# Redesigning a minibinder against a Brevibacterium AraC effector-binding domain

The target was an AraC effector-binding domain-containing protein from Brevibacterium.

Target sequence: MKFPDCVIKELPAERIIGTTVLLGEPPFDTSEIGPLSGKVAGQIIAAGGDLDVGVGLYSDSEAGTEVTCGYRMNSADGNGLNTTGPTSTELDTIELPPCTAATLIHEGSMSRIGASWQHLSEWCLNQGYSLNGPCREIYLEEDDGDGSDWVVELQQPITR

Starting binder: MTKEEVKEKIKELIDKITEIAESGFNSNFDPKDDPYGANGDALAMNYYKFKLKKYIKKYIELSQ

In silico complex, binder last:
């Protein structure tokens, strides 16, 4: 299987509205991620937010692997989401710092996205970069049919 | 932990990393039912690499 080109990008600071769950240690149960992302989107819209694109964040610690299910906000109005509604207890604002990242556009089935991630990671190491976290997935196009036509930008923060 | 216990953890982590790599990151999950299931192998690989780096550092420290 031929992988897309890896591209170095300078990512700007950005704000994600979402929630973080602890998956623990492998093997992971990922079945809750999709439903949680849908719930987050609904809560943001109900609070008057305007969504751009879904964002998944993944990080590792002594406690295990955490996943953040969130959305990039389309407008500055999302910066001050109304906290008096039901979203104030379940949604967090996550500030992502600017960074240099290695990126790859995965097109196709989500069943193959792990191979794309591994390719990106190996490319980074072969170039002499150190891998930082958290990793980011930007869900540019989602396929709610058979899962075969996704477009996801993979973003691996790097340093030298 | 003892140096011997750290060494055994390193061996276990290498075995898990190798198993994922040999599987080719194939998922048993149906992407219609769980589109994020294939991420499980990539996430597991990252977690095991994180732990491996931790234990290698500890092994070196215990060897000094």
């Amino acid at each position: 299987m031929k992988f897309p080109d890896c591209v170095i990008k300078e990512l700007p600071a950005e704000r994600i509205i979402g929630t973080t769950v602890l998956l623990g240690e492998p093997p992971f149960d990922t079945s809750e991620i999709g439903p949680l992302s849908g719930k987050v989107a609904g809560q943001i819209i109900a609070a008057g937010g305007d969504l751009d694109v879904g964002v998944g964040l993944y990080s590792d610690s002594e406690a295990g692997t955490e996943v953040t299910c969130g959305y990039r906000m389309n407008s500055a109005d999302g910066n001050g989401l109304n906290t008096t509604g039901p979203t104030s207890t379940e949604l967090d604002t996550i500030e992502l710092p600017p960074c240099t990242a290695a990126t790859l556009i995965h097109e196709g089935s989500m069943s193959r996205i792990g191979a794309s991630w591994q390719h990106l990671s190996e490319w980074c190491l072969n170039q002499g970069y150190s891998l930082n976290g958290p990793c980011r997935e930007i869900y540019l196009e989602e396929d709610d049919g058979d899962g075969s036509d996704w477009v996801v930008e993979l973003q691996q923060p790097i340093t030298r | 932990m003892t140096k011997e216990e750290v060494k055994e953890k390193i061996k276990e982590l290498i075995d898990k990393i190798t198993e994922i790599a040999e599987s080719g990151f194939n998922s048993n999950f149906d992407p219609k039912d769980d589109p994020y299931g294939a991420n499980g192998d990539a996430l597991a690989m990252n977690y095991y690499k994180f732990k491996l780096k931790k234990y290698i550092k500890k092994y070196i420290e215990l060897s000094q």

Nothing here was measured in a lab: both the structures and the effect of each change were computed predictions.

## F29Y/Y47L/K49T/F50S

We began with two aromatics on the binder's second helix. Y47 hydrogen-bonded to target E25 and lay against P26, D60 and G64, while F50 covered target D60 and S61. Binder F29 and K49 only grazed target T30 and Q118, respectively.

Predicted affinity fell sharply, and the variant could not be placed reliably. Losing both rings may have stripped too much surface from the helix, though no single change could be blamed.

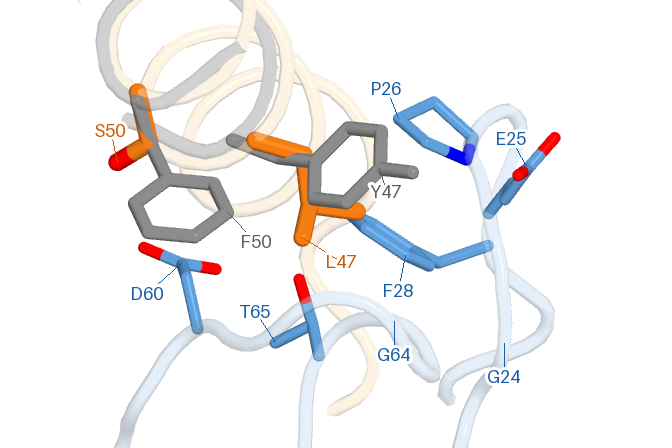
Y47L and F50S overlaid on the earlier pose near target E25, P26 and D60, with old side chains gray, new ones orange and target residues blue. Here and below, any dashes link polar atoms that lie close in one sampled model; the text follows the consensus of the predictions, so the two can differ.

## F25L

Binder F25 reached from a loop onto target G114, A115 and Q118. Leucine there was computed to be unfavorable, and the binding pose became uncertain. A flat ring may suit the shallow helical surface around a glycine better than a branched chain does.

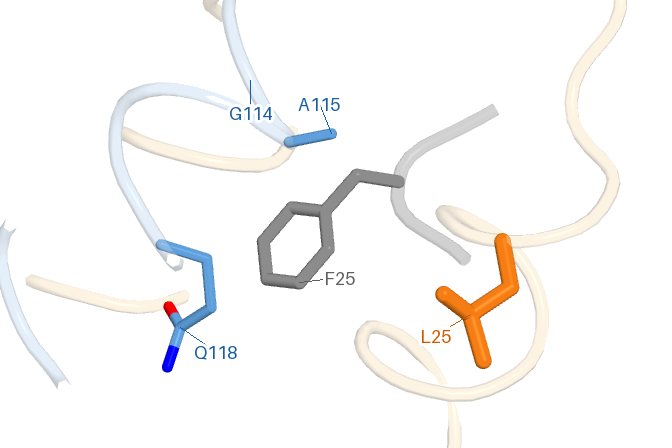
F25L overlaid on the earlier pose beside target G114, A115 and Q118.

## L43T/Y47N

Binder L43 sat against target F28 and Y58, one helical turn from Y47 and its contacts around target E25. With both changed, predicted affinity dropped steeply and no dependable pose emerged. Small polar side chains probably left the target's aromatic patch poorly covered.

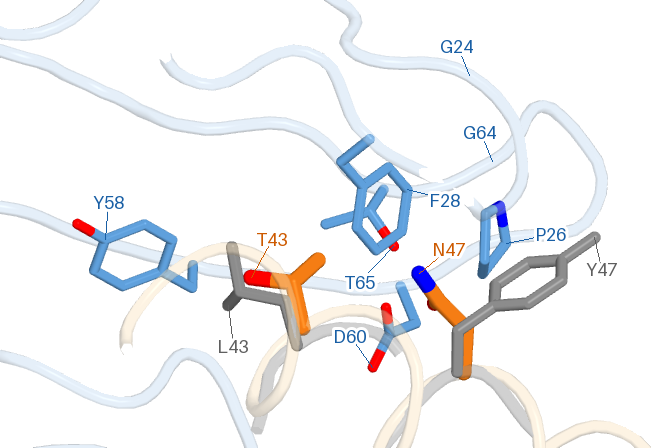
L43T and Y47N overlaid on the earlier pose near target P26, F28, Y58 and D60.

## S27E/N39L/Y47H/K54Q

In the binder, S27 had no lasting contact, N39 hydrogen-bonded to target Y58 and E137, Y47 bonded to target E25, and K54 formed a salt bridge with target E62.

Predicted affinity rose greatly, and this variant became the working design. L39 traded hydrogen bonds for packing against target Y58, I113 and E137. H47 kept the bond to target E25 and added bonds to D60 and T65. E27 and Q54 made only glancing contacts, and binder K51 switched its salt bridge from target E62 to E25. Better nonpolar packing and a compact polar ring were plausible contributors, but their shares could not be separated.

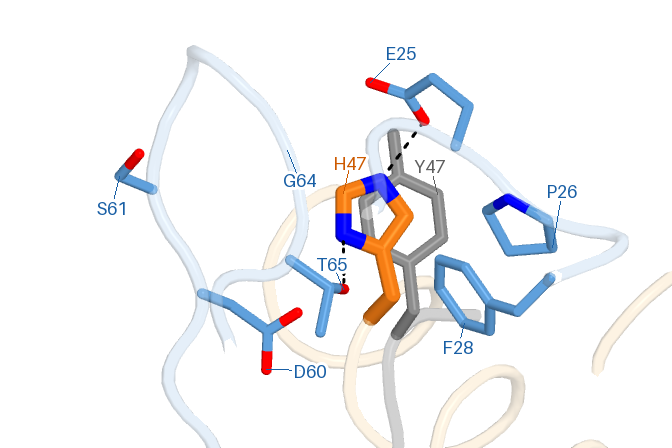
Y47H among target E25, P26, D60 and T65.

## K32T

Binder K32, in the loop, rested on target D146. The change to threonine was computed to be strongly unfavorable. T32 hardly reached the aspartate, suggesting that lysine's length, and perhaps its positive charge, mattered beside this acidic loop.

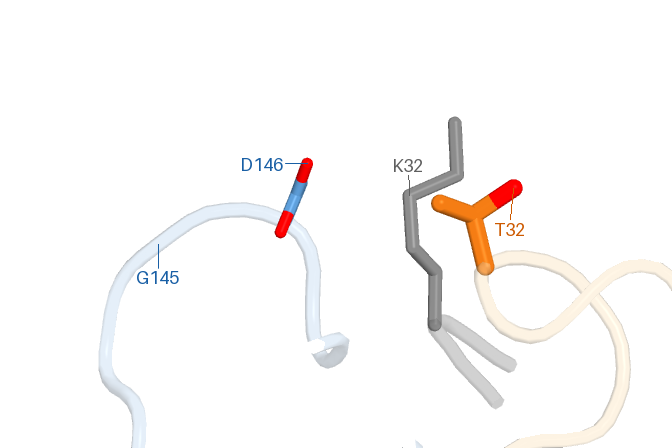
K32T beside target G145 and D146.

## L39V

Binder L39 filled the space by target Y58, I113 and E137. Shortening it brought a large fall in predicted affinity. Valine only brushed those residues, and binder H47 lost its bond to target T65. Being hydrophobic was apparently not enough without leucine's reach.

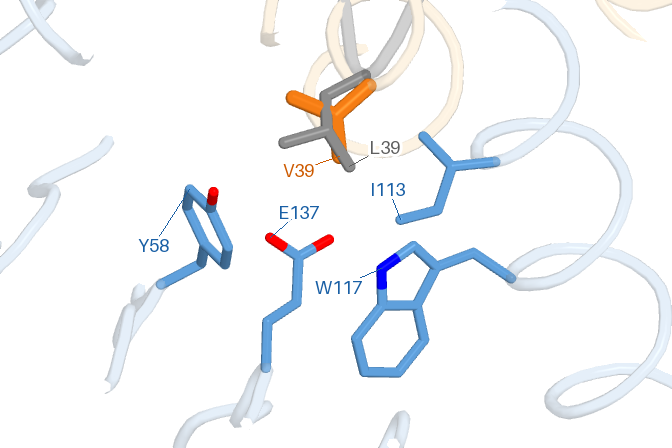
L39V facing target Y58, I113, W117 and E137.

## K11E/A42V

K11, on the binder's first helix, made no sustained target contact, whereas binder A42 touched target W117. The pair was computed to be favorable and joined the working design.

V42 stayed against W117, probably covering more of the ring. E11 remained out of contact. Elsewhere, binder E27 gained a salt bridge to target R112, and binder F25 left target Q118. Valine was the likelier contributor, but it was not tested alone.

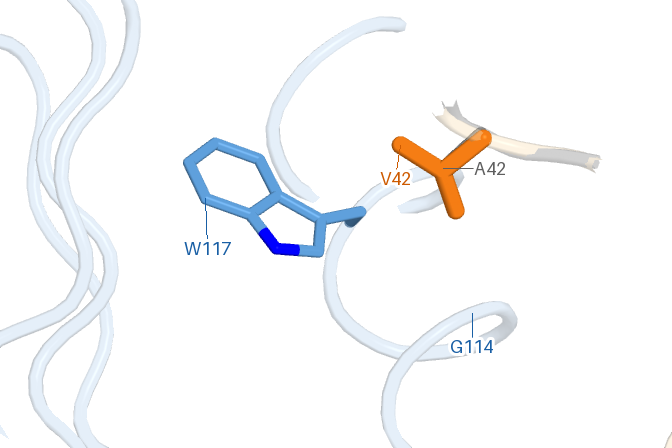
A42V beside target G114 and W117.

## L43I

This change moved the branch point of the binder leucine that lay on target F28 and Y58. Predicted affinity fell a long way. Isoleucine still touched both rings, although binder L39 lost target I113. Branching nearer the backbone may have shifted the helix, but the contacts alone did not explain so large an effect.

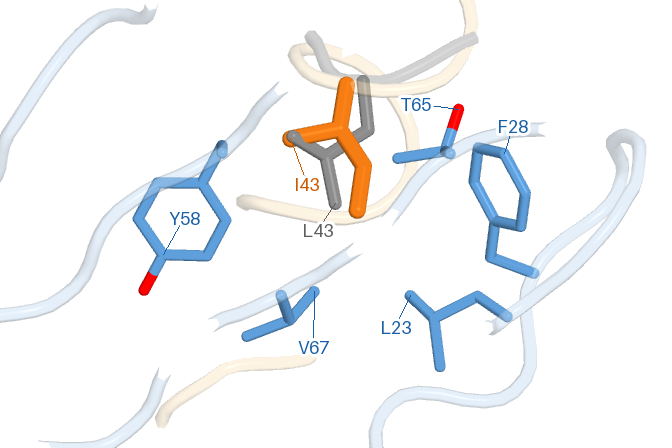
L43I among target L23, F28, Y58 and V67.

## Y36F/A38S/L43E/K51N

Binder Y36 nestled among target I33, G34, M110 and Y139, with a backbone hydrogen bond to T30. Binder A38 touched target S111, L43 met target F28 and Y58, and K51 skimmed target E25 and E62.

The combination was computed to be highly unfavorable, with no trustworthy pose. Pressing a charged glutamate against aromatic rings was a likely cost, though the other changes could not be judged separately.

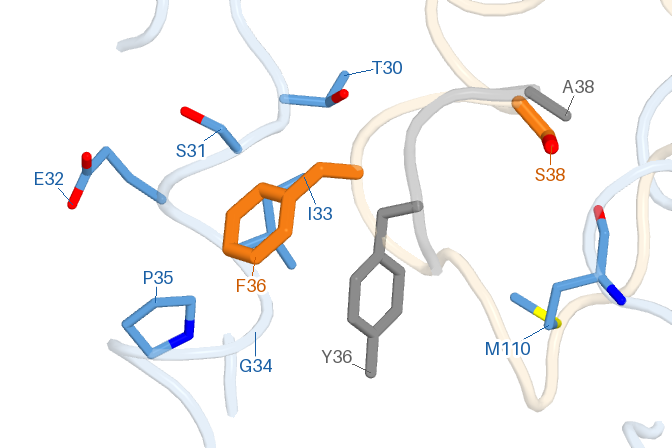
Y36F and A38S overlaid on the earlier pose near target T30, I33, G34 and M110.

## E27R/Y36M/G37Y/L39E

Here binder E27 was paired with target R112, Y36 occupied its pocket by target M110, G37 lay lightly on target T30, and L39 met target Y58, I113 and E137.

Predicted affinity plunged, leaving the pose unresolved. Arginine could have been repelled by R112 and glutamate by E137, while tyrosine in place of glycine may have crowded the interface.

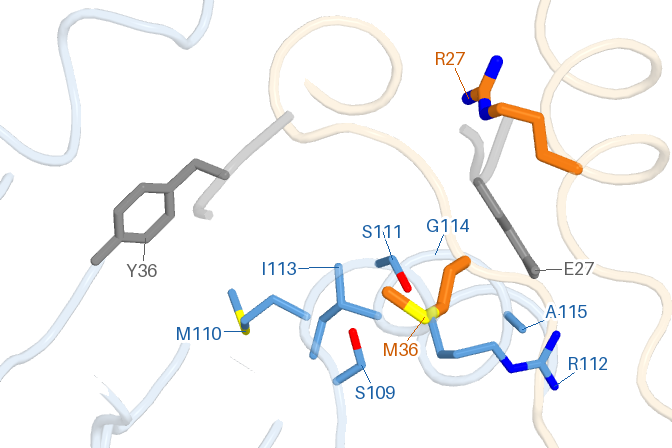
Y36M and E27R overlaid on the earlier pose near target M110, S111 and R112.

## F25L/A44G

Binder F25 now rested on target G114, and binder A44 on target P26. Trimming both lowered predicted affinity greatly. L25 lost regular contact, G44 only grazed target P26 and F28, and binder E27 let go of target R112. Glycine may also have loosened the helix.

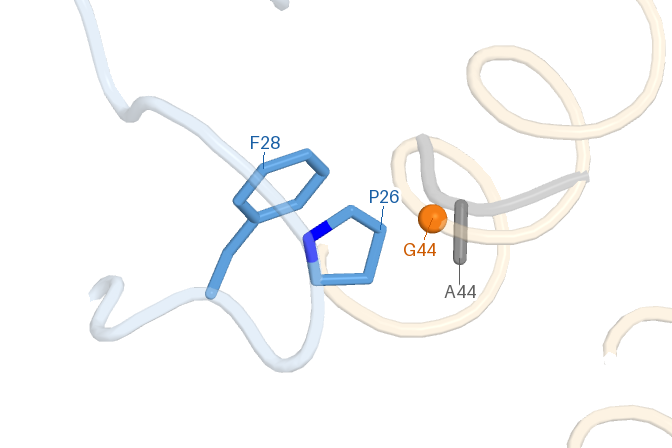
A44G beside target P26 and F28.

## E27W/D34S/Y36I/Y48M

Binder E27 held the salt bridge to target R112, D34 hydrogen-bonded to target T30 and the S31 backbone, Y36 filled the pocket by target I33 and M110, and Y48 leaned on target P26.

Predicted affinity fell heavily, and the binder had no convincing placement. Giving up the charge pair and the pocket's ring together may have undone the loop's hold.

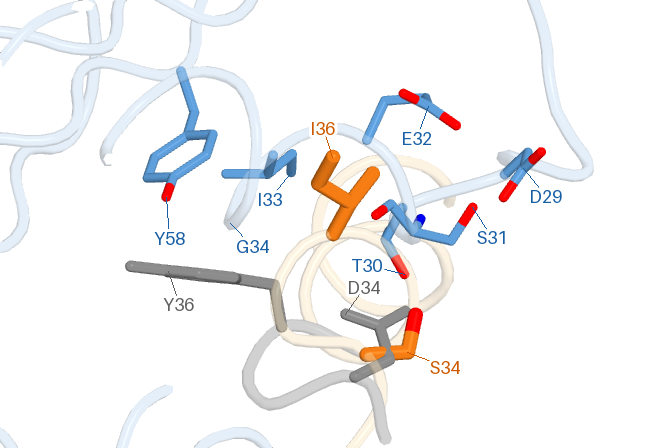
Y36I and D34S overlaid on the earlier pose near target T30, S31, I33 and G34.

## F50S/K51L

Binder F50 covered target D60 and S61, while K51 sat at the fringe of target E25 and E62. This variant was computed to be unfavorable. S50 scarcely reached D60, and L51 made no persistent contact. Less coverage and the loss of a positive charge near an acidic surface could each have contributed.

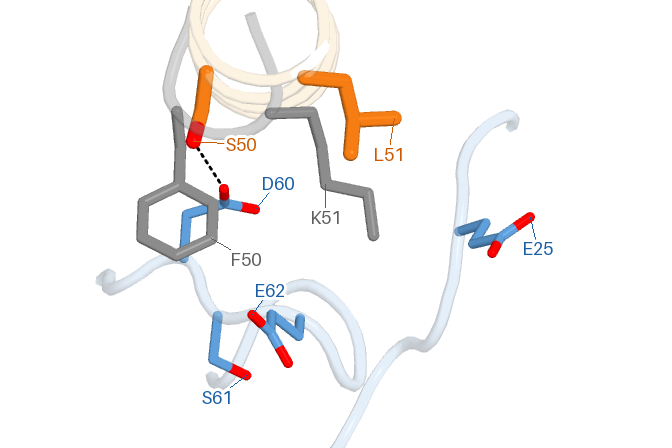
F50S and K51L near target E25, D60, S61 and E62.

## N46D

Binder N46 lightly touched target D60 and C135. With aspartate, predicted affinity declined. Those light contacts remained, but the salt bridge from binder E27 to target R112 disappeared, as did binder L39's contact with target I113. Since the shape hardly changed, repulsion from D60 was a reasonable explanation.

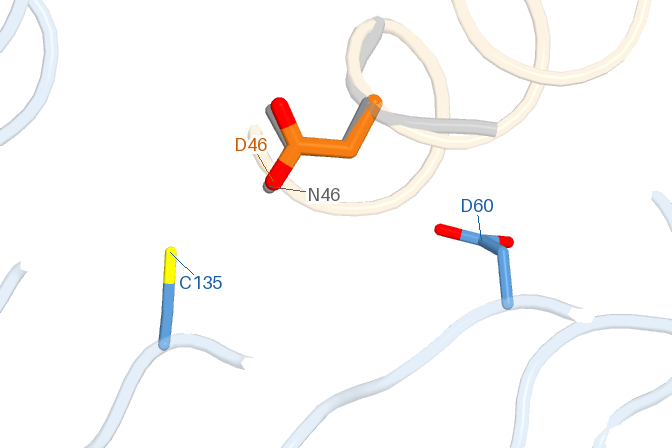
N46D beside target D60 and C135.

## Y36W

We returned to binder Y36, in its pocket of target I33, G34, M110 and Y139. Tryptophan left predicted affinity essentially unchanged and was not kept. It reached target W150 and hydrogen-bonded to target Y58 and Y139, so the pocket seemed to accept a larger ring without rewarding the extra bonds.

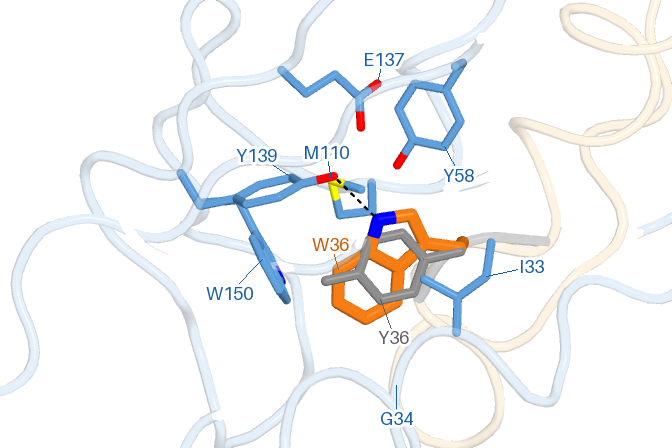
Y36W among target Y58, M110, Y139 and W150.

## Y36F

Next, the same binder tyrosine lost only its hydroxyl. Predicted affinity rose, and F36 entered the working design.

The ring kept its contacts and added target W150, and the backbone bond to target T30 persisted. Binder A44 and H47 gained target F28, although binder D34 lost its hydrogen bonds and H47 its bond to target D60. The largely nonpolar pocket probably preferred a ring with no polar group to bury. The earlier failure of a combination containing Y36F therefore likely came from its companions.

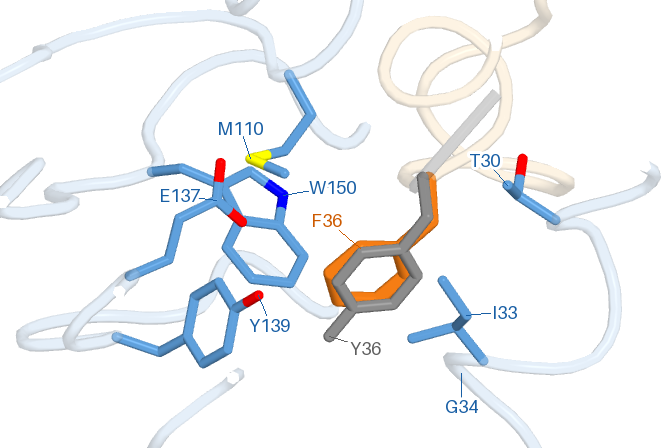
Y36F among target I33, M110, Y139 and W150.

## F36Y/L39N/N46R/H47Y

Three of these changes restored starting residues. Binder F36 filled the pocket, L39 met target Y58, I113 and E137, N46 brushed target D60 and C135, and H47 bonded to target T65 beside E25, P26 and F28.

The set was computed to be very unfavorable. Y36 retained only target G34, and N39 had no stable contact. R46 lay on target C135, and Y47 regained its original contacts. The loop and the start of the helix appeared to have lost their seating.

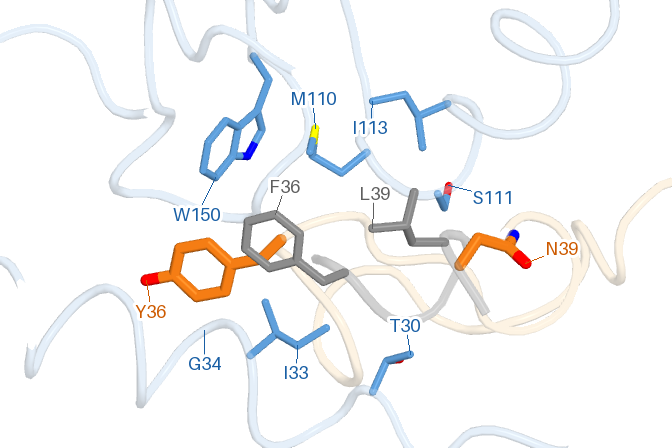
F36Y and L39N near target I33, G34, M110 and I113.

## Y48W

Binder Y48 lay against target P26. Enlarging the ring made little difference to predicted affinity, so tyrosine stayed. W48 rested on the same proline, which either ring apparently covered adequately.

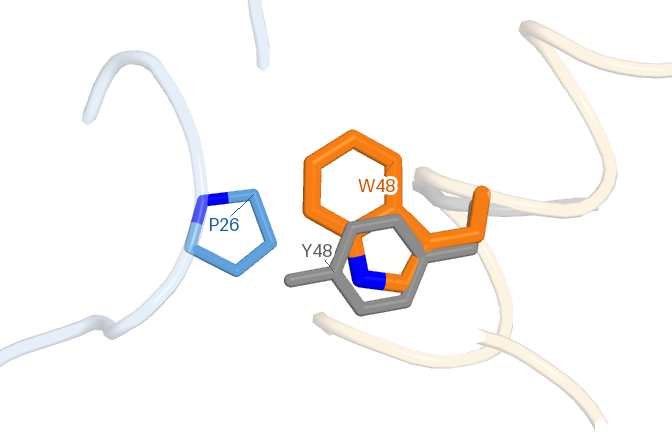
Y48W beside target P26.

## F25L

Binder F25, still on target G114, was changed alone in the current working design. Predicted affinity fell. Leucine touched target G114 and Q118, but binder F36 lost target W150 and binder A44 lost target F28. The ring may have helped position the rest of the interface.

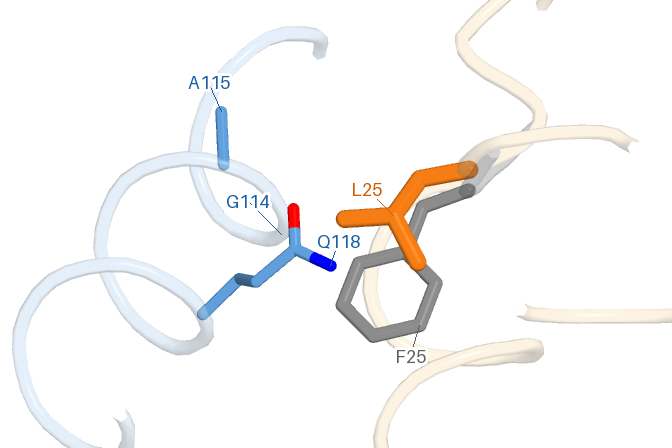
F25L beside target G114, A115 and Q118.

## The resulting design

The best design carried K11E/S27E/Y36F/N39L/A42V/Y47H/K54Q. Its modelled interface was confident, and its predicted affinity was far above that of the start.

Final binder: MTKEEVKEKIEELIDKITEIAESGFNENFDPKDDPFGALGDVLAMNHYKFKLKQYIKKYIELSQ

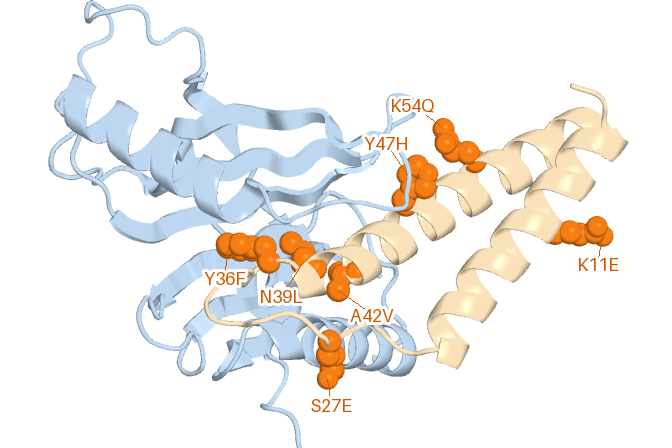
The whole final complex, with the target pale blue, the binder pale orange and side chains that differ from the start as orange spheres.

## What the target wanted

The predictions favored a closely fitted nonpolar core: phenylalanine at binder position 36 in the pocket by target M110, Y139 and W150, leucine at 39 by target Y58 and I113, and leucine at 43 on target F28 and Y58. Around it, they favored phenylalanine at 25 over target G114 and lysine at 32 by target D146.

With support only from combined changes, they also favored valine at 42 on target W117, histidine at 47 by target E25 and T65, glutamate at 27 by target R112, and phenylalanine at 50 over target D60 and S61.

They argued against shortening 25, 32 or 39, against isoleucine at 43, and against a negative charge at 46 near target D60. Variants with polar or charged changes at 39 or 43 also fared poorly, and tryptophan at 36 or 48 brought no predicted gain.